The target is the tRNA-binding domain of the Pseudomonas aeruginosa phenylalanine--tRNA ligase beta subunit.

Target sequence: AGAFSGVVVGEVLSTEQHPDADKLRVCQVSNGSETFQVVCGAPNVRAGLKIPFAMIGAELPDDFKIKKAKLRGVESFGMLCSAKELQISEENAGLLELPADAPVGQDVR

Starting antibody Fv, with the heavy chain (HC) and light chain (LC) each numbered sequentially: VH: QVQLVQSGAEVKKPGASVKVSCKASGYTFTDYEINWMRQAPGQGLEWMGWIDEPFDGLTYADKFQGRVTFTLDTSISTAYMELSRLRSDDTAVYYCARAGEEDLEGGLAYWGQGTLVTVSS VL: DVVMTQSPLSLPVTLGQPASISCRSSQSLLDFNGEYLLHWYLQKPGQSPQLLIYLASNRYSGVPDRFSGSGSGTDFTLKISRVEAEDVGVYYCMQSLKEPYTFGQGTKLEIK

The two are predicted to dock like this:
Amino acid sequence: AGAFSGVVVGEVLSTEQHPDADKLRVCQVSNGSETFQVVCGAPNVRAGLKIPFAMIGAELPDDFKIKKAKLRGVESFGMLCSAKELQISEENAGLLELPADAPVGQDVR
Amino acid sequence: QVQLVQSGAEVKKPGASVKVSCKASGYTFTDYEINWMRQAPGQGLEWMGWIDEPFDGLTYADKFQGRVTFTLDTSISTAYMELSRLRSDDTAVYYCARAGEEDLEGGLAYWGQGTLVTVSS
Amino acid sequence: DVVMTQSPLSLPVTLGQPASISCRSSQSLLDFNGEYLLHWYLQKPGQSPQLLIYLASNRYSGVPDRFSGSGSGTDFTLKISRVEAEDVGVYYCMQSLKEPYTFGQGTKLEIK
């Protein structure tokens, strides 16, 4: 059963180093119609990557709701997900990488 | 200077409702969510939920679902908490609070002065 | 709900001596960004709570450096290196990882 909602195919348009956190990157992520700033700590985040993008209001497994965040002064409007965070598998080494032709904006389920 | 100023103390009978206001100043009101907590006399703190305008964010703790309503009036930078069908065990000091500037998930840096609501027959 | 358990619940301390308060959560407070969403507040008599420590170990602006926080996973500690008279009050830990956000029972610090 799908234990999550509000997660679409996103595309990472750019990344840059977080000015005040060594392990975080500030990313620009498209949902197909808008671009959102998202702070991400996954080692595999990079421009061009298609990933599950949990937008604000998304509900992830174990009653985890996605809300606006600010991390060390940088706003974040969503979350990029690993397979484990979506409970698709136990894989949690980084973001779940979707196929290069994944249709941006489509519900990931 | 960030400030949250709450409305004055209220005395209510069981079955009534109370509406507590929290007027914000010193910052852009819509940039931060407002959290509500309460504290019964001599007891610990209890989170009631939060509200945010720009993303229609709203959560009520399950214990209060169906009895509590949070609203905002952004034109006067004021948040409201209304609790209905009051019981004697709703007697508490009610607080509004907001996160700090650097980390929205970094705890509640600014608190109102509290509003005592007494429910007695 | 995440249960937050503080110990001790009552903490009498001699002025100038160190104090330590433990907070244990029923599940890990680690978020997806590698932060522990655990915060410490002091409620002085007759006052609103005030934030002391956020994200387990960060002192909030204006908090004296005799206060420090540490811990990870489910076990967190607030330490006061030298207790002063103004430190009297009730200390609460709070988790903000899972809704509903929950507080510990409180630790009442008193000068003996």

All structures and effects described here are computed predictions, not measurements, and real binding may differ.

The first mutant is LC Phe32Val, in CDR-L1, where the phenylalanine ring rests against target Phe64 and Met79. This substitution is predicted to strongly disfavor binding, and the starting design remains the running best. The mutant cannot be placed reliably on the target, so its contacts are unknown. Valine is hydrophobic but much smaller than phenylalanine, and it may be too short to reach this nonpolar patch.

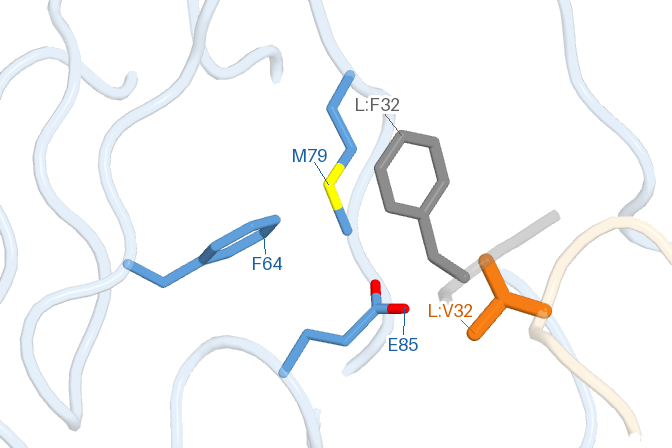
LC Phe32Val beside target Phe64, Met79 and Glu85, with the old side chain in gray, the new one in orange and target residues in blue. Only one of the repeated predictions is pictured each time, with dashes for its possible hydrogen bonds; the text counts only contacts that most of the models share.

HC Leu104Glu changes a CDR-H3 leucine that lies along target Lys68, Ala69 and Lys70 and shares a main-chain hydrogen bond with Lys70. The binder with this substitution should bind far less avidly than the running best. No trustworthy model of the complex emerges. Although an acid looks like a match for the nearby lysines, the leucine probably covers their nonpolar portions and the alanine, where a carboxylate would be costly to strip of water.

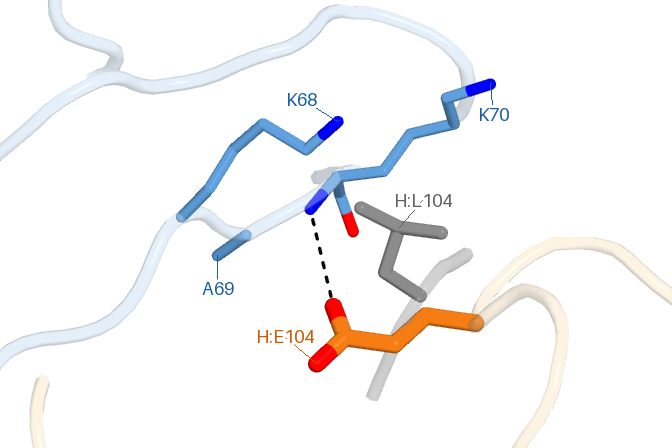
HC Leu104Glu with target Lys68, Ala69 and Lys70.

HC Leu104Asp puts a shorter acid in place of the same leucine, against target Lys68 through Lys70. The computed outcome is a large loss of binding, again without a dependable binding mode. Aspartate is close to leucine in length and branching, which suggests that the position needs nonpolar character as well as a suitable shape.

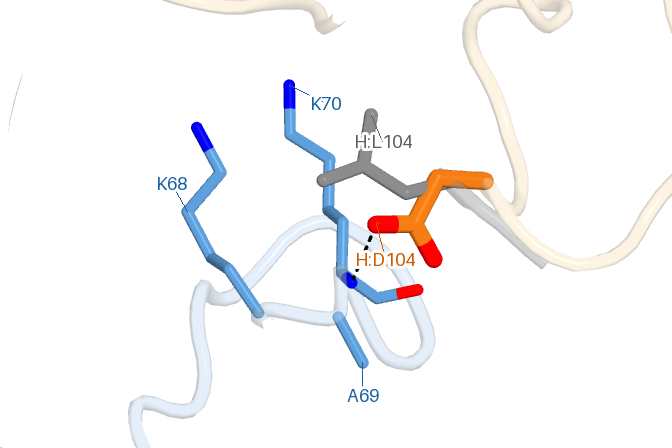
HC Leu104Asp with target Lys68, Ala69 and Lys70.

HC Glu33Tyr, in CDR-H1, replaces a glutamate that forms a salt bridge with target Lys67. The mutant's predicted affinity is about maintained, and the substitution is not carried forward. The tyrosine lies against target Lys67 and Lys68 and hydrogen-bonds to the Lys68 backbone. Elsewhere, the HC Leu58 backbone bonds to target Lys65, HC Asp103 forms a salt bridge with target Arg72 and LC Asn33 reaches target Leu24, while the HC Glu102 side chain lets go of target Gly73. The new contacts seem roughly to repay those given up.

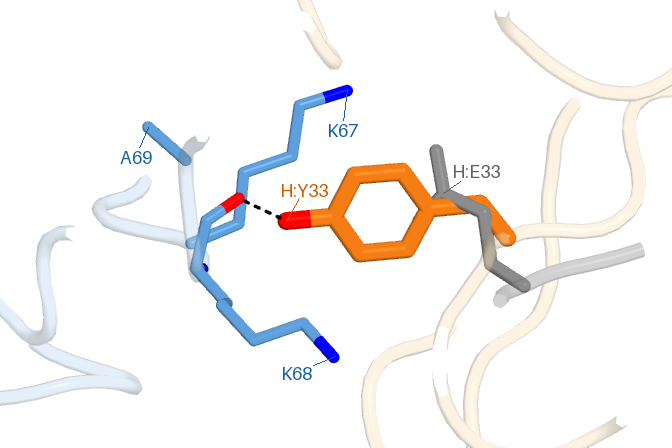
HC Glu33Tyr with target Lys67, Lys68 and Ala69.

HC Glu102Gly falls in CDR-H3. The glutamate's main chain pairs with that of target Arg72 and Gly73, and its side chain hydrogen-bonds to the Gly73 backbone. The prediction for this mutant is highly unfavorable. Its position on the target is left uncertain. Glycine removes the carboxylate and makes the loop more flexible, and either change could undermine the main-chain pairing.

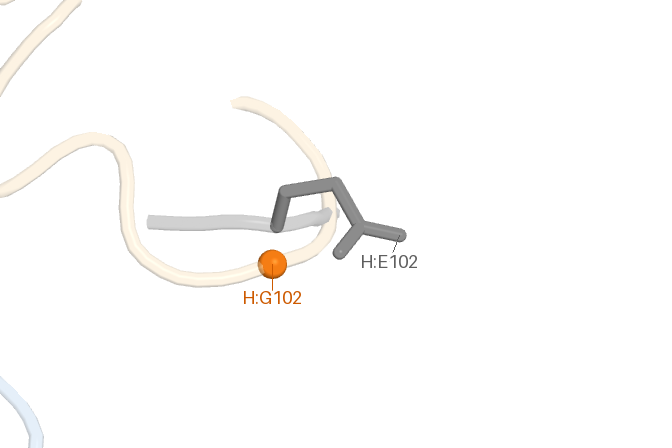
HC Glu102Gly, with the previous binder superposed on the mutant's pose and no target residues drawn.

HC Glu102Trp exchanges the same glutamate, bonded to target Arg72 and Gly73, for a large aromatic residue. The substitution is expected to disfavor binding heavily. The modelled complex is too uncertain for its contacts to be read. An indole cannot accept a hydrogen bond as a carboxylate does, so a plausible reading is that added bulk is no replacement for that polar link.

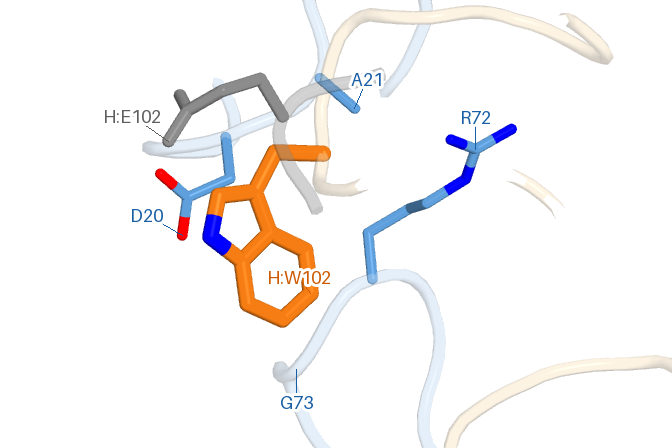
HC Glu102Trp with target Asp20, Ala21, Arg72 and Gly73, the previous binder superposed on the mutant's pose.

HC Asp103His alters the next CDR-H3 residue, whose side chain hydrogen-bonds to the backbone of target Arg72. This mutant should bind less avidly than the running best. The histidine leans on Arg72 without that bond. HC Asp52 gains a salt bridge with target Lys68, and HC Glu105 and LC Phe32 meet target Ala69 and Glu85, respectively. However, hydrogen bonds from the HC Glu101 backbone to target Lys70 and from the HC Glu102 side chain to target Gly73 disappear, and LC Asn33 leaves target Leu71. The bulkier ring may shift the loop enough to disturb its neighbors.

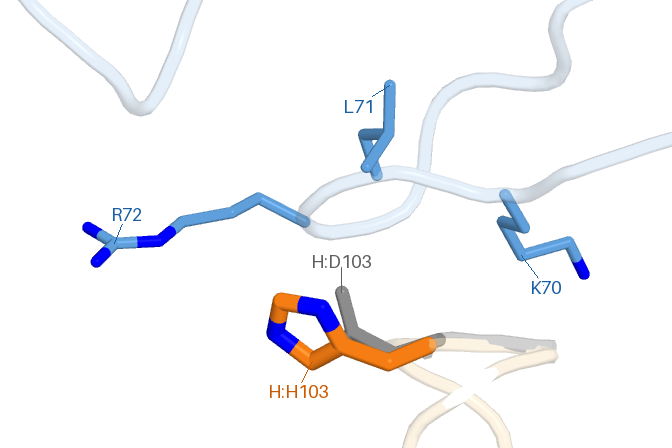
HC Asp103His with target Lys70, Leu71 and Arg72.

LC Asn33Tyr replaces a CDR-L1 asparagine that touches target Leu71. The predicted outcome is a gain in binding, and the mutant becomes the running best. The tyrosine keeps the Leu71 contact and extends to target Val39. Both are aliphatic, and a broad aromatic ring probably covers them better than a small polar amide can.

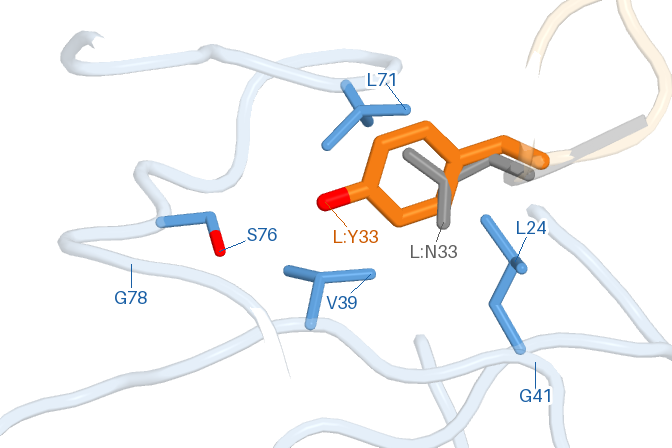
LC Asn33Tyr with target Leu24, Val39, Gly41, Leu71, Ser76 and Gly78.

HC Asp103Asn is made with LC Tyr33 in place, where the aspartate both rests on target Arg72 and bonds to its backbone. Modelled affinity stays about the same, and the aspartate is retained. The asparagine only grazes target Lys70, Leu71 and Arg72. HC Tyr32 gains a hydrogen bond to target Lys70, while LC Tyr33 loses target Val39 and LC Glu35 loses its salt bridge with target Arg72. The aspartate's charge and hydrogen bond thus appear dispensable, which points to size as the likelier trouble with histidine.

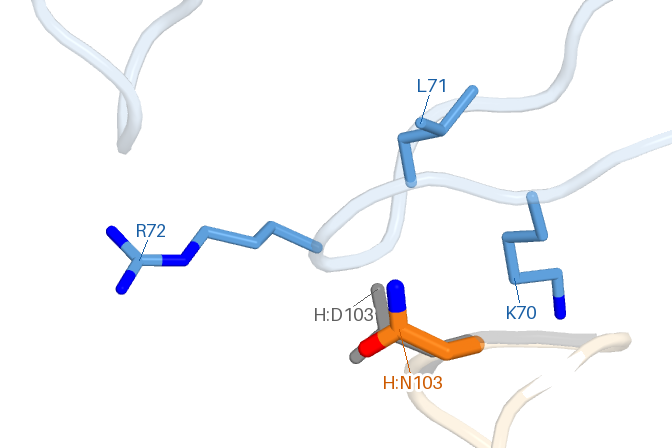
HC Asp103Asn with target Lys70, Leu71 and Arg72.

HC Glu102Leu swaps the glutamate that bonds to the backbone of target Arg72 and Gly73 for a nonpolar residue of similar size. The computed effect is very unfavorable. No convincing arrangement of the partners is found. Together with the glycine and tryptophan mutants, this suggests that the glutamate's polar end matters more than its volume.

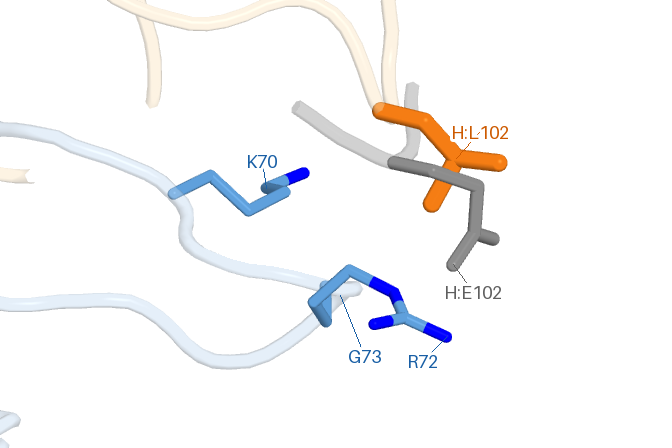
HC Glu102Leu with target Lys70, Arg72 and Gly73.

HC Gly57Met adds a side chain at a CDR-H2 position that has no consistent contact with the target. The substitution is predicted to favor binding and joins LC Asn33Tyr in the running best. The methionine settles against target Gly57, Lys65 and Lys67. Its flexible, nonpolar chain probably fills unused space beside the hydrocarbon stems of the lysines, enlarging the interface without displacing other contacts.

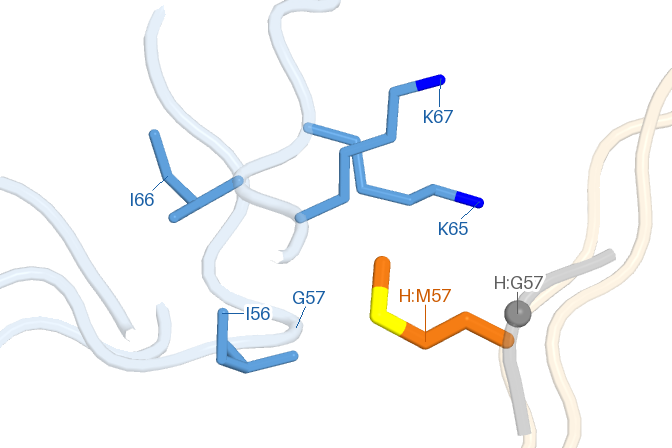
HC Gly57Met with target Ile56, Gly57, Lys65, Ile66 and Lys67.

HC Pro54Glu, also in CDR-H2, replaces a proline that makes no lasting contact with the target. The binder carrying it should bind more avidly than the running best, and it takes over that role. The glutamate lies along target Lys68 and forms a salt bridge with it, and LC Tyr33 now also touches target Leu24. The likely reason for the gain is that the acid supplies a partner for a positive charge on this lysine-rich loop, though releasing the proline's backbone constraint may contribute.

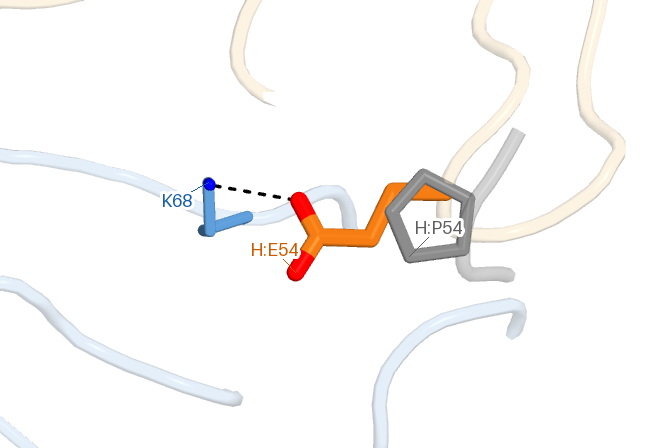
HC Pro54Glu with target Lys68.

LC Phe32Leu returns to the CDR-L1 phenylalanine, which in the running best contacts target Phe64, Met79 and Glu85. The expected outcome is no real change in binding, so the substitution is not kept. Leucine touches only Met79, and the hydrogen bonds from HC Leu58 and HC Thr59 to target Lys65 are lost. An aromatic ring seems unnecessary here, provided that a hydrophobic side chain still reaches the methionine.

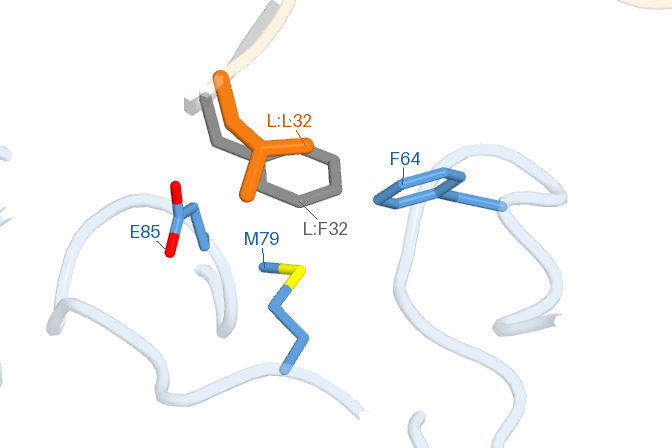
LC Phe32Leu with target Phe64, Met79 and Glu85.

HC Glu105Phe changes a CDR-H3 glutamate that sits against target Ala69. The mutant's computed affinity is essentially maintained, and the running best stands. Phenylalanine meets the same alanine and finds no further partner, while LC Tyr33 slips off target Leu24. That such different side chains fare alike suggests a peripheral position with little chemical preference.

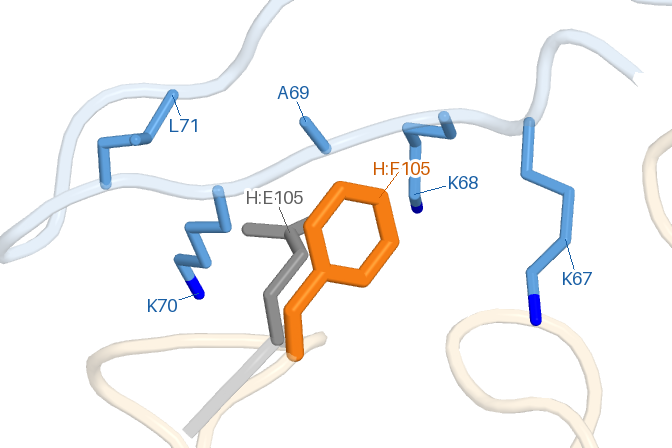
HC Glu105Phe with target Lys67, Lys68, Ala69, Lys70 and Leu71.

HC Leu104Ile moves the branch point of the residue that covers target Lys68, Ala69 and Lys70 and pairs with the Lys70 main chain. The prediction is no appreciable effect on binding, and leucine stays. Isoleucine preserves all of these contacts. HC Glu105 gains a hydrogen bond to the target Lys70 backbone, and LC Phe32 parts from target Phe64. Set beside the two acidic mutants, this supports the idea that hydrophobicity matters more here than exact shape.

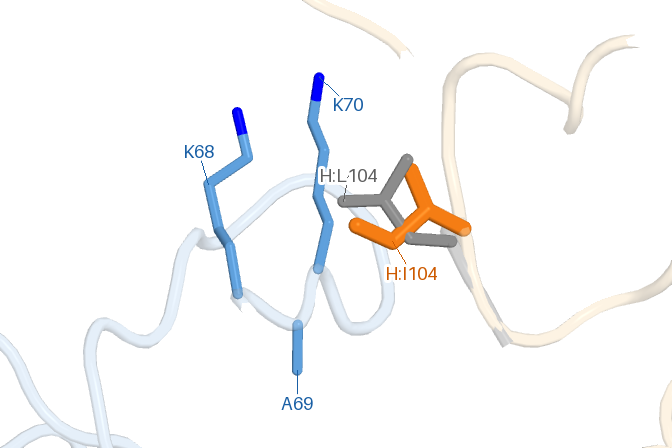
HC Leu104Ile with target Lys68, Ala69 and Lys70.

HC Glu102Gly is tried again, now alongside HC Pro54Glu/Gly57Met and LC Asn33Tyr. The glutamate being replaced still pairs with the main chain of target Arg72 and Gly73 and bonds to Gly73 through its side chain. The substitution is predicted to disfavor binding, plainly but less severely than before. This time the main-chain pairing survives, while the side-chain bond is gone. HC Glu54 no longer lies along target Lys68, LC Phe32 loses target Phe64, and HC Glu105 gains a bond to the target Lys70 backbone. The accumulated substitutions may hold the complex together without making up for the missing carboxylate.

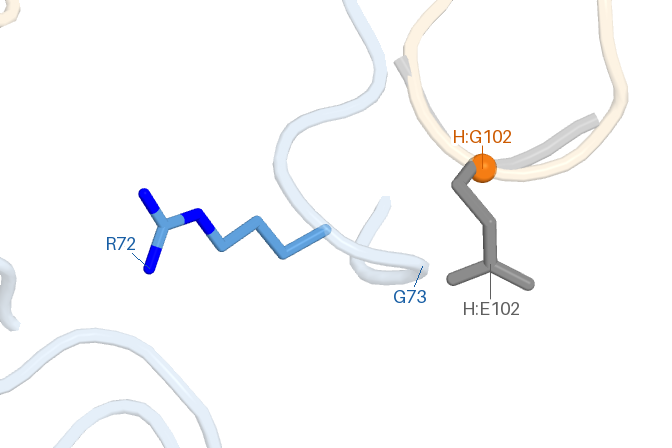
HC Glu102Gly with target Arg72 and Gly73.

LC Phe32Ile puts a beta-branched side chain in place of the ring that meets target Phe64, Met79 and Glu85. This mutant should bind slightly more avidly than the running best, and it is carried forward. Like leucine, isoleucine touches only Met79, so its own contacts do not explain the small edge. It is one carbon larger than valine, which may help it reach the methionine, but valine was tried in the starting design and the different background could also account for the contrast.

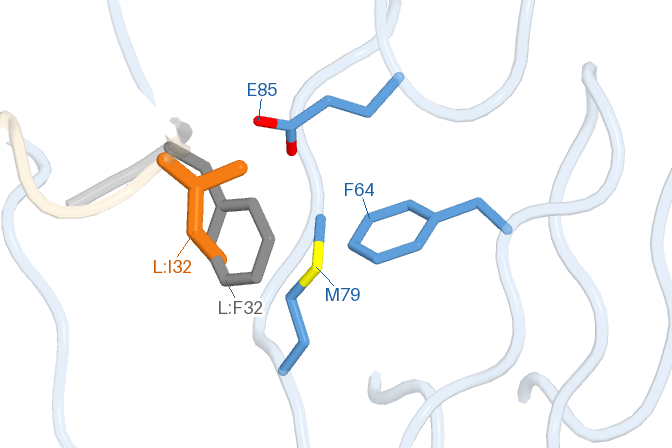
LC Phe32Ile with target Phe64, Met79 and Glu85.

LC Tyr33Lys replaces the tyrosine that spans target Leu24, Val39 and Leu71. The modelled outcome is a large loss of binding, and tyrosine is retained. Lysine keeps only the Leu71 contact. Although LC Ile32 now reaches target Glu85, HC Phe55 separates from target Phe77 and LC Tyr101 loses its hydrogen bond to target Lys67. A slender, charged side chain probably covers the aliphatic patch poorly, and it may also be repelled by the basic target loop nearby.

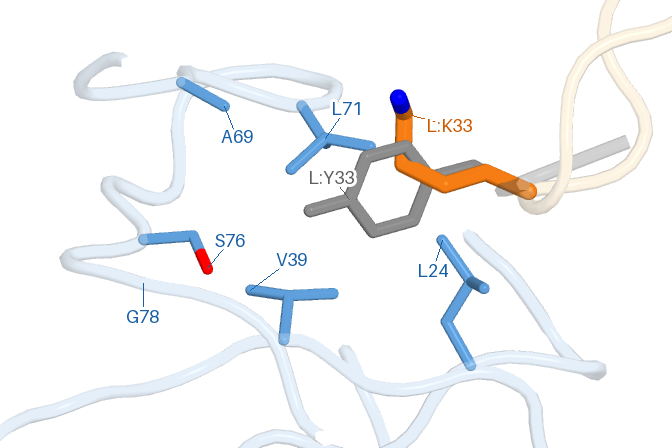
LC Tyr33Lys with target Leu24, Val39, Ala69, Leu71, Ser76 and Gly78.

The best design overall carries HC Pro54Glu/Gly57Met and LC Phe32Ile/Asn33Tyr. It is predicted to bind far better than the starting design, and its interface is modelled with confidence.

Final sequence: VH: QVQLVQSGAEVKKPGASVKVSCKASGYTFTDYEINWMRQAPGQGLEWMGWIDEEFDMLTYADKFQGRVTFTLDTSISTAYMELSRLRSDDTAVYYCARAGEEDLEGGLAYWGQGTLVTVSS VL: DVVMTQSPLSLPVTLGQPASISCRSSQSLLDIYGEYLLHWYLQKPGQSPQLLIYLASNRYSGVPDRFSGSGSGTDFTLKISRVEAEDVGVYYCMQSLKEPYTFGQGTKLEIK

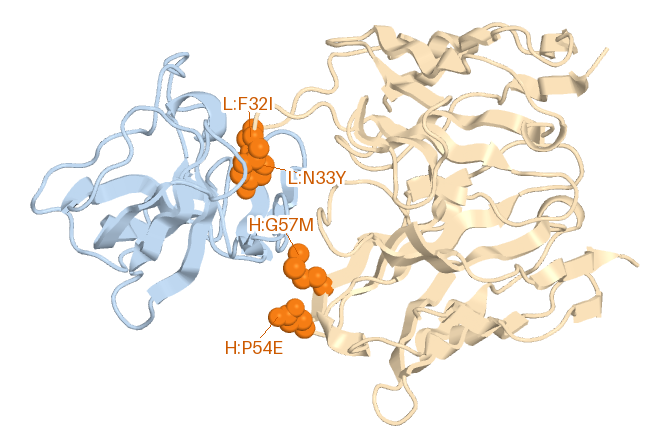
The whole final complex, with the target in pale blue, the binder in pale orange and side chains that differ from the start as orange spheres.

The predictions favor a binder that follows the target's basic stretch from Lys65 to Gly73 and covers the nonpolar patches beside it. CDR-H3 supplies the main-chain pairing, and it does best with glutamate at HC 102 and with leucine or isoleucine at HC 104. Acids at HC 33 and HC 54 meet the charges of target Lys67 and Lys68, although tyrosine serves about as well at HC 33. HC Trp50 and Met57 add nonpolar contact along the lysines, while HC Phe55 covers target Ile56 and Phe77. In CDR-L1, the predictions favor tyrosine at LC 33 over target Leu24, Val39 and Leu71, and a sizeable hydrophobic residue at LC 32 against target Met79, with isoleucine narrowly preferred.

There is some predicted latitude at HC 103, which accepts aspartate or asparagine, and at HC 105, which accepts glutamate or phenylalanine. The predictions argue against acids at HC 104, glycine or hydrophobic residues at HC 102, histidine at HC 103, lysine at LC 33 and, at least in the starting design, valine at LC 32. Even on this positively charged surface, an added acid is favored where it can reach a lysine's charged tip and disfavored where it displaces nonpolar contact.